Q: The target is a bacterial thioesterase family protein, with this sequence: MKPPTIPLEKITALNTVHRITIPPEYQDENGHMNIRWYMSIFDDAGYPVAESLGLTPDYHRQHTTGGFDLEHHVHYLNEVLIGDTVSVYLRLVGRSAKRIHYMMFMVNETRGTLAALFECVNSFADLKIRRTAAYPDEISQKIDVLLAQHNTLDWAAPVCGVMSA

The starting minibinder is: GIVITQDLTIVVAPGTPDPLAEALRTLAASNGLEDVVRSPDNRTATGTMRARRGRREYDGDFRLEVDPENDALVNADATLRERRR

Here is the predicted structure of the unmutated complex.
Amino acid sequence: MKPPTIPLEKITALNTVHRITIPPEYQDENGHMNIRWYMSIFDDAGYPVAESLGLTPDYHRQHTTGGFDLEHHVHYLNEVLIGDTVSVYLRLVGRSAKRIHYMMFMVNETRGTLAALFECVNSFADLKIRRTAAYPDEISQKIDVLLAQHNTLDWAAPVCGVMSA
Amino acid sequence: GIVITQDLTIVVAPGTPDPLAEALRTLAASNGLEDVVRSPDNRTATGTMRARRGRREYDGDFRLEVDPENDALVNADATLRERRR
């Protein structure tokens, strides 16, 4: 299914959670960014976002908790070449007591294109009993603040339609 | 080497008395912070930071700014440069 077209200026109004100029070691044999590095960039971008919501490595170690990605959906839309500058933007979509649903958008600034869409559902877990668990109130309150801000946007998140928190 | 920039929102609990201080604690929980300077109005802070992303380590600079319209939001930007061994 083809994602809906969203004007880049709507996407770039979100916070830039990661911005990088693609180094030579990311290349495939044709000078394109190797597909493994799309996921590496999304992963690097998502980690500090979780931390900004209070889900830091120290928090998880102290409380014996974790976060686990349950589902991903990715669209690879336009090419990224070595030396291009890309930026990643985050939009929260929703949450439940135990899960958060969000998207990341990779924009190729050099070419003026949307390079990729990343959609994720992540679950909070209690590692003492190795089961999913509700977010503590302090964490869910922080998620809700950011989610409320994203819910004021005048465009629909281009979700795949089969994932939910 | 690799250079990363980022512009994040650190969310503090609504009603936090010193949102800048809480945002600094949040940032320091997973990064090494040094040379932290707060503005006289206690609305911004700058400093240097050491960070890890995946297997790579970075040295860089950060700036925090409490959002002018919502004290629960603290904007955090950073420029991180890959550390060579």
């Amino acid at each position: 299914m083809k994602p809906p077209t969203i004007p880049l200026e709507k996407i770039t109004a979100l916070n830039t959670v990661h911005r990088i100029t693609i180094p030579p070691e990311y290349q495939d044999e044709n000078g394109h960014m190797n597909i493994r590095w799309y996921m590496s960039i999304f992963d690097d971008a998502g980690y500090p976002v979780a931390e900004s919501l209070g889900l830091t490595p120290d928090y998880h170690r102290q409380h014996t908790t974790g976060g686990f990605d349950l589902e991903h959906h990715v669209h690879y839309l336009n090419e990224v070449l070595i030396g291009d500058t890309v930026s990643v933007y985050l939009r929260l979509v929703g949450r439940s007591a135990k899960r958060i649903h969000y998207m990341m958008f990779m924009v190729n600034e050099t070419r003026g294109t949307l390079a990729a869409l990343f959609e994720c559902v992540n679950s909070f877990a209690d590692l003492k009993i190795r089961r999913t668990a509700a977010y503590p109130d302090e964490i869910s309150q922080k998620i809700d603040v950011l989610l409320a801000q994203h819910n004021t946007l005048d465009w629909a998140a281009p979700v795949c339609g089969v994932m939910s928190a | 080497g690799i250079v990363i920039t980022q512009d994040l929102t650190i969310v503090v609990a609504p009603g936090t008395p010193d949102p800048l201080a809480e945002a600094l604690r949040t940032l320091a929980a997973s990064n090494g912070l040094e040379d932290v300077v707060r503005s006289p109005d206690n609305r911004t802070a700058t400093g240097t930071m050491r960070a890890r992303r995946g297997r790579r380590e970075y040295d860089g600079d950060f700036r925090l700014e409490v959002d002018p319209e919502n004290d629960a939001l603290v904007n955090a930007d950073a420029t991180l440069r890959e550390r060579r061994r």

A: All structures and effects on binding here are a model's presumably reasonable guesses, not measurements.

Q: The first round makes the replacement L8Y in the binder. Is the variant predicted to bind more strongly than the starting design?

A: Yes, more strongly. On the binder's first strand, leucine rests against target V17 and P48. Tyrosine keeps P48 and reaches target E51 with a hydrogen bond, while binder Q6 gains hydrogen bonds to target H18 and the D44 backbone. A ring tipped with a hydroxyl plausibly suits this partly nonpolar, partly acidic patch. This becomes the baseline.

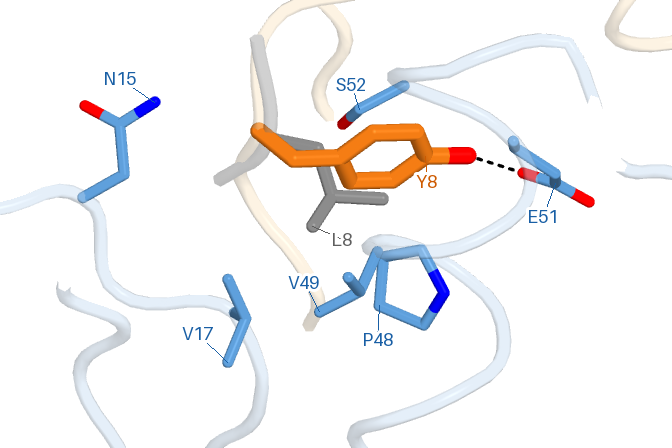
L8Y near target V17, P48 and E51, with the old side chain gray, the new one orange and target residues blue. In every panel, a dashed line is a polar contact in that particular model; the text counts only contacts that most of the models share.

Q: With T5V, is predicted binding stronger or weaker than the baseline's?

A: Weaker, so T5 stays. Either residue pairs the first strand's backbone with that of target R19. Valine trades a hydroxyl for a methyl, but the contacts don't explain the loss.

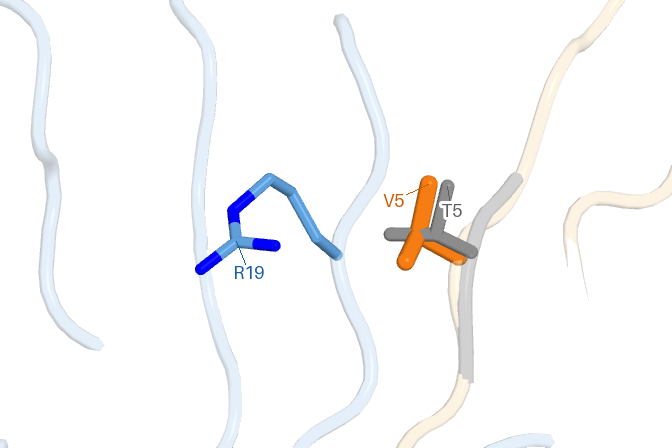
T5V beside target R19.

Q: Does Y8K improve recognition of the target?

A: No, modelled recognition worsens greatly. Lysine still lies against target P48 and E51 and forms a salt bridge with E51, but binder Q6 loses its hydrogen bonds to target H18 and D44. A matching charge seems a poor substitute for a largely nonpolar side chain here. Y8 stays.

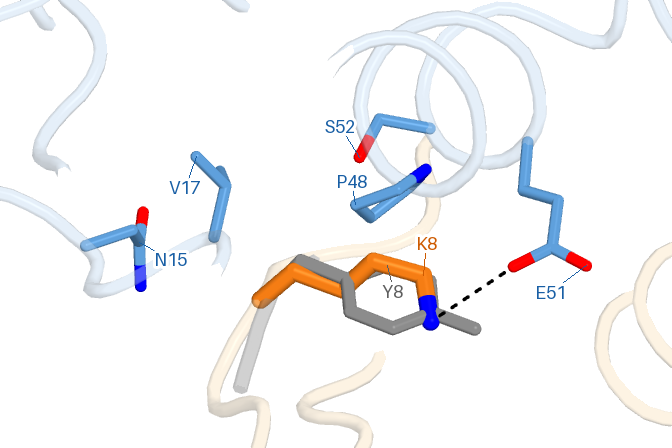
Y8K near target P48, E51 and S52.

Q: If we make R53P, do we lose affinity?

A: Yes, predicted affinity falls, so R53 remains. From the binder's third strand, arginine touches target D44 and Y47; proline reaches only Y47, and the same binder Q6 hydrogen bonds disappear. Proline is short and lacks a backbone NH, so it may both shrink the contact and disturb the strand.

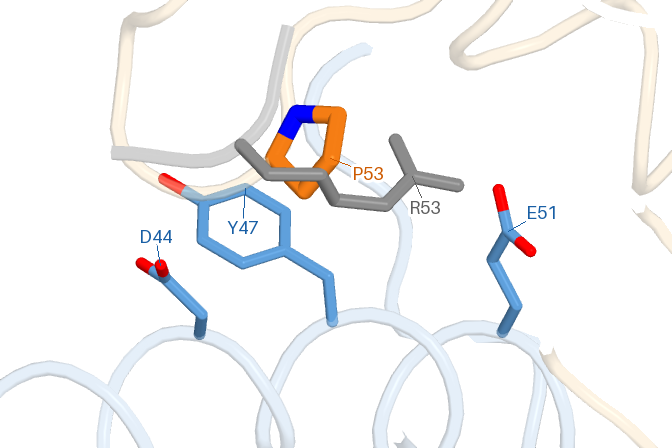
R53P near target D44, Y47 and E51.

Q: Do I4V and R53G together make this a weaker binder?

A: Yes, far weaker in the prediction, and neither is kept. Valine preserves the first strand's contacts with target H18 and I20. Glycine only grazes target D44 and Y47, and neighbouring binder G54 loses its backbone hydrogen bond to Y47. Removing the arginine side chain could be costly, but this round cannot separate the replacements.

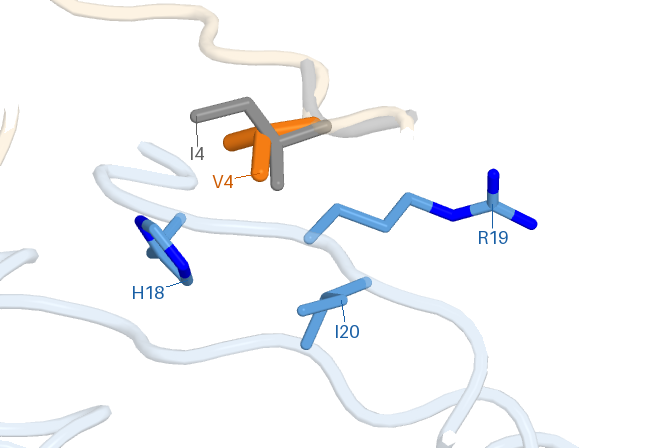
I4V near target H18, R19 and I20.

Q: What is the expected effect of I10T on complex formation?

A: It is predicted to be strongly disfavoured, so I10 stays. This first-strand isoleucine hardly meets target E51 and S52, whereas threonine settles against S52. Elsewhere, binder D7 switches backbone partners from target T16 to V17, and binder G54 lets go of target Y47. Isoleucine may help position the strand despite making little direct contact.

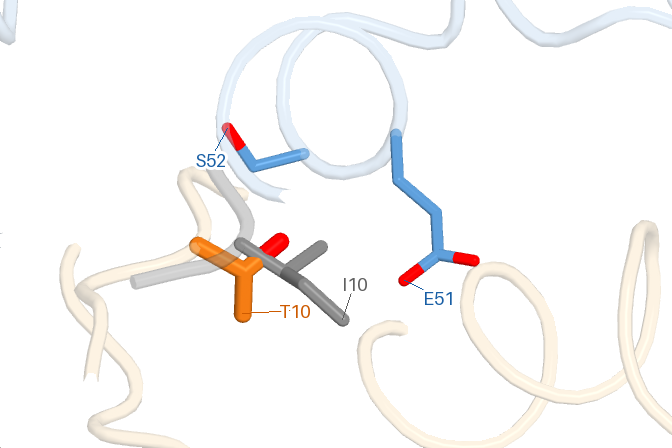
I10T beside target E51 and S52.

Q: Is the V11P variant a stronger binder than the baseline?

A: No, it is computed to be weaker. Proline keeps valine's contacts with target helix residues K142, V145 and L146, but the backbone hydrogen bond to target S52 is gone. Proline has no amide hydrogen to donate, a likely reason it fits this first-strand position poorly. V11 stays.

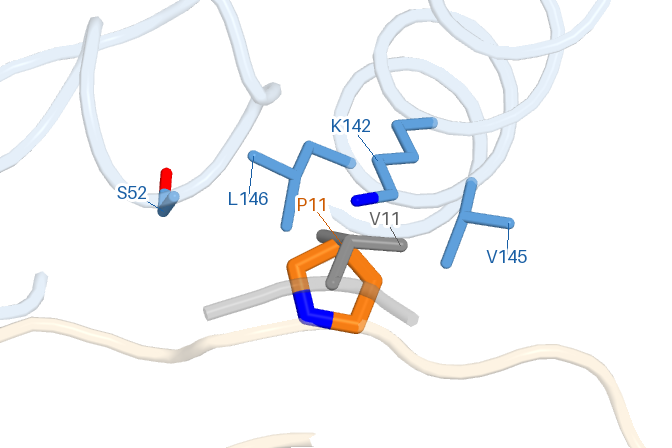
V11P among target S52, K142, V145 and L146.

Q: For I10R with A29M, is the word stronger or weaker?

A: Much weaker, by prediction, and both are dropped. Arginine gains a salt bridge with target E51, but binder S30 loses its hydrogen bond to that glutamate, and binder D7 again switches to target V17. On the binder's first helix, alanine sits against target T56 and D58, while methionine merely brushes D58 and Q62. Either replacement could be responsible.

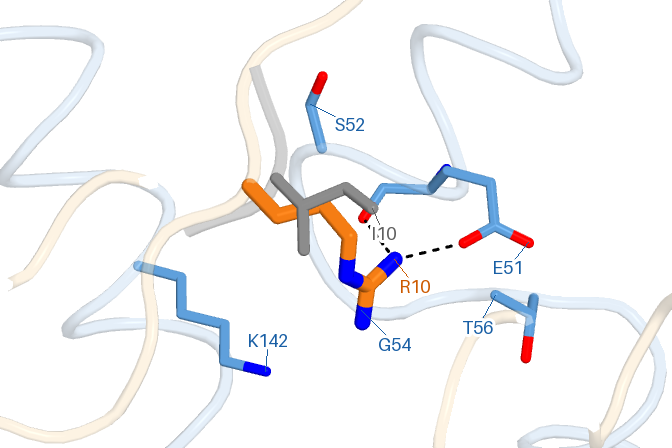
I10R near target E51, S52 and T56.

Q: Does T9I confer better recognition of the target?

A: Yes, predicted recognition improves, and I9 joins the baseline. Threonine's hydrogen bond to target N15 gives way to close contact with the same residue, while the first strand's backbone hydrogen bond to target S52 persists. Burying more nonpolar surface may be worth more here than a polar bond that competes with water.

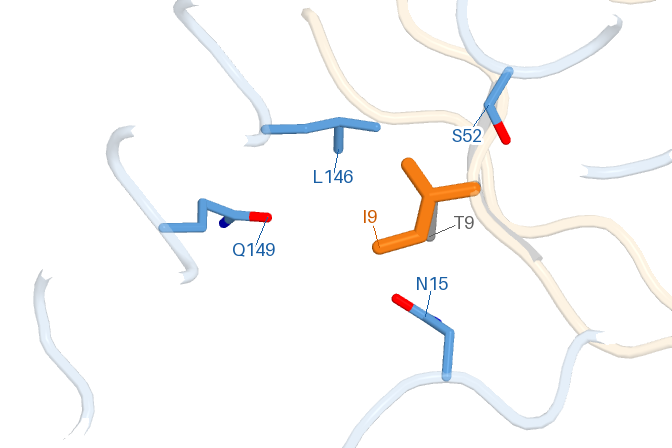
T9I near target N15, S52, L146 and Q149.

Q: Do we lose affinity with V11I?

A: No, predicted affinity is about level. Isoleucine keeps the backbone bond to target S52 and the contacts with K142, V145 and L146. The site apparently accommodates the extra carbon without rewarding it, and the baseline retains V11.

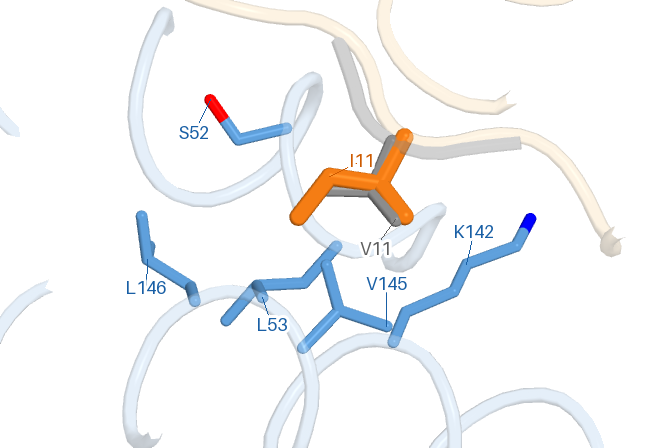
V11I among target S52, K142, V145 and L146.

Q: Does Y8M weaken the binder?

A: No, modelled binding is essentially unchanged. Methionine gives up the hydrogen bond to target E51 but nestles among target N15, V17, P48 and S52. Broader packing may offset the loss, which suggests that this hydrogen bond is dispensable. Y8 carries forward.

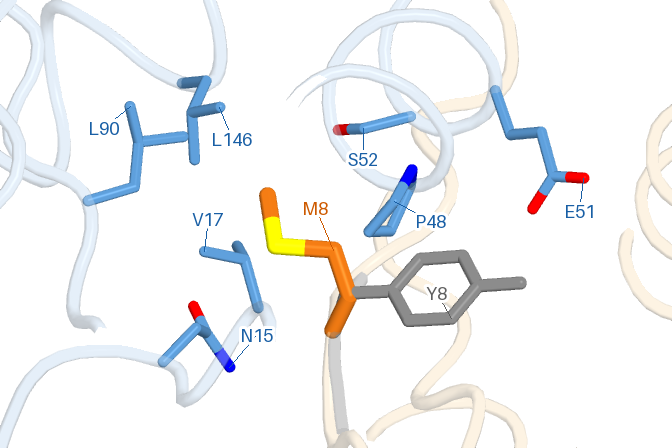
Y8M among target N15, V17, P48, E51 and S52.

Q: How should I9M with R53K affect complex formation?

A: The pair is predicted to leave it about the same, so the baseline stands. Methionine retains the backbone bond to target S52 but loses contact with N15. Lysine, long and positive like arginine, still meets target D44 and Y47. Both seem tolerated, though opposing effects could be cancelling.

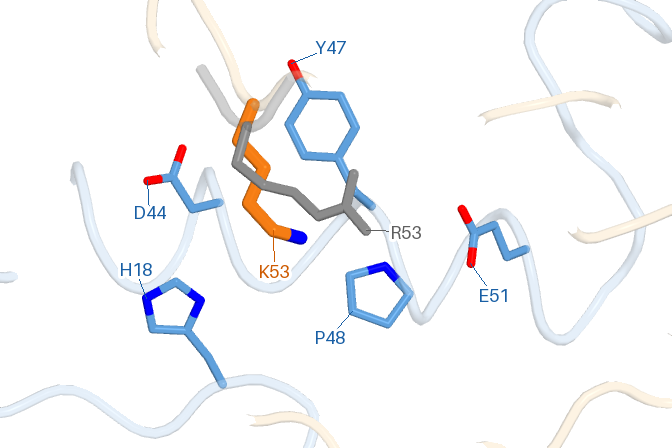
R53K near target D44, Y47 and P48.

Q: Is a variant with I9N and V11E stronger than the baseline?

A: No, it is predicted to bind far more weakly, and neither is kept. Asparagine loses target N15 and the backbone bond to S52. Glutamate finds no lasting partner, giving up valine's hold on target S52, K142, V145 and L146. Polar side chains probably suit this stretch of strand poorly, although their separate costs are unknown.

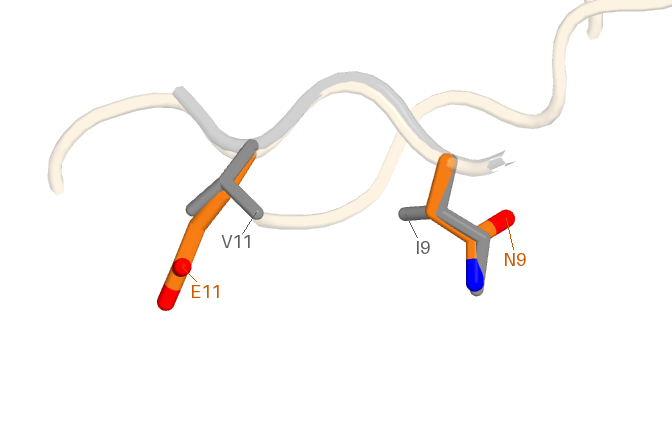
V11E and I9N, with the old binder overlaid on the new pose and no target residue near enough to draw.

Q: This round pairs I2H with A29E. Stronger or weaker?

A: Stronger, in the prediction, and both enter the baseline. In the binder's opening loop, histidine keeps contact with target I20 but loses P23. Glutamate preserves alanine's contacts with target T56 and D58, adding a hydrogen bond to T56 and a backbone pairing with D58. Binder L73 also comes against target Q149. Better anchoring of the helix is a plausible explanation, but neither replacement is tested alone.

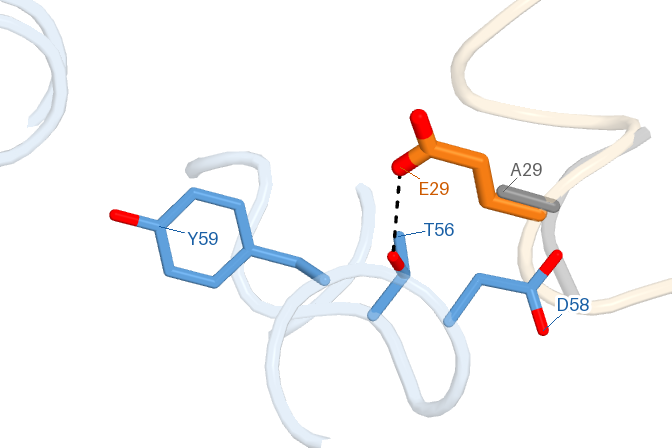
A29E near target T56, D58 and Y59.

Q: Does T5V combined with E29A improve recognition?

A: No, computed recognition worsens sharply, and the baseline is retained. Valine keeps the backbone pairing with target R19 and now also leans on it. Alanine still touches target T56 and D58, but the hydrogen bonds there vanish. That fits a useful role for binder E29, though T5V is unfavourable alone in an earlier round and may share the cost.

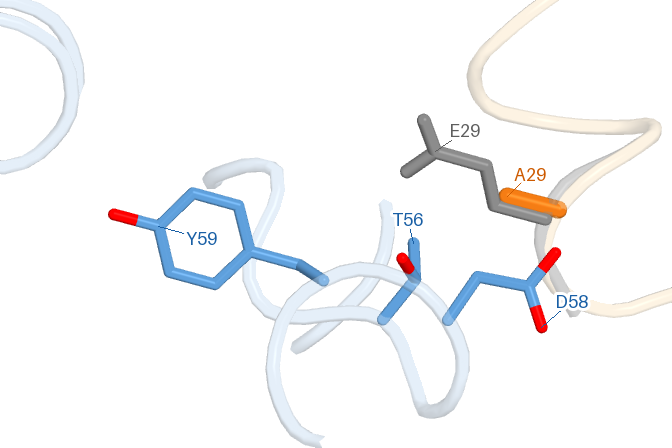
E29A near target T56, D58 and Y59.

Q: If we make I9L and E29K, do we lose affinity?

A: Yes, expected affinity falls steeply, so neither is adopted. Leucine keeps the backbone bond to target S52 and touches N15. Lysine loses glutamate's hydrogen bonds and scarcely reaches target D58, despite their opposite charges, and binder S30 no longer rests against target E51. Fit may matter more than charge along this helix, though leucine could also contribute.

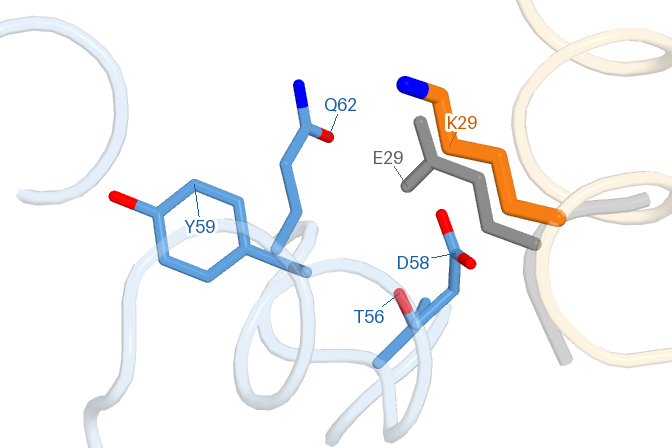
E29K near target T56, D58, Y59 and Q62.

Q: Which design comes out best overall?

A: The one carrying I2H, L8Y, T9I and A29E, which is predicted to bind far better than the start, with a confidently modelled interface. Its sequence is: GHVITQDYIIVVAPGTPDPLAEALRTLAESNGLEDVVRSPDNRTATGTMRARRGRREYDGDFRLEVDPENDALVNADATLRERRR

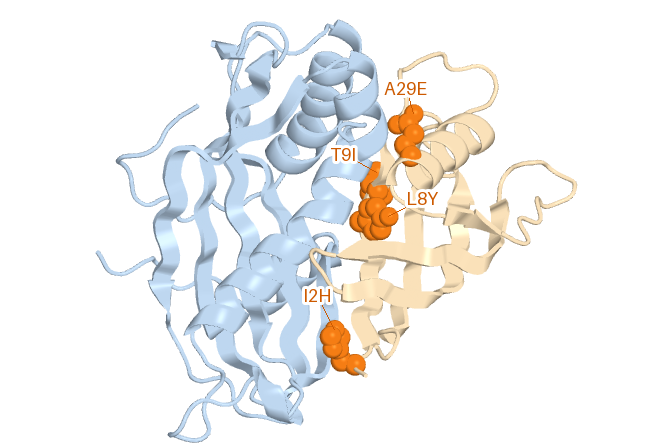
The final complex, with the target pale blue, the binder pale orange and the side chains from I2H, L8Y, T9I and A29E as orange spheres.

Q: What does this target want from a binder?

A: The predictions favour a first strand held by backbone hydrogen bonds, from binder T5 to target R19, binder D7 to target T16, and binder I9 and V11 to target S52. Along that strand, they favour threonine over valine at 5, tyrosine or methionine at 8 against target P48, isoleucine at 9 and 10, and valine or isoleucine at 11 against target K142 and V145.

Beyond the strand, they favour a long, positive side chain at binder position 53 near target D44 and Y47. Glutamate at binder position 29, bonding to target T56 and the D58 backbone, also looks preferred, though that evidence comes only from paired replacements.

They argue against proline at binder positions 11 or 53, lysine at 8 and threonine at 10. Less certainly, because these come in pairs, they disfavour asparagine at 9 with glutamate at 11, glycine at 53, arginine at 10, and methionine or lysine at 29. A salt bridge to target E51 is no guarantee of a gain: the variants that make one give up a largely nonpolar side chain, and are predicted to bind much more weakly.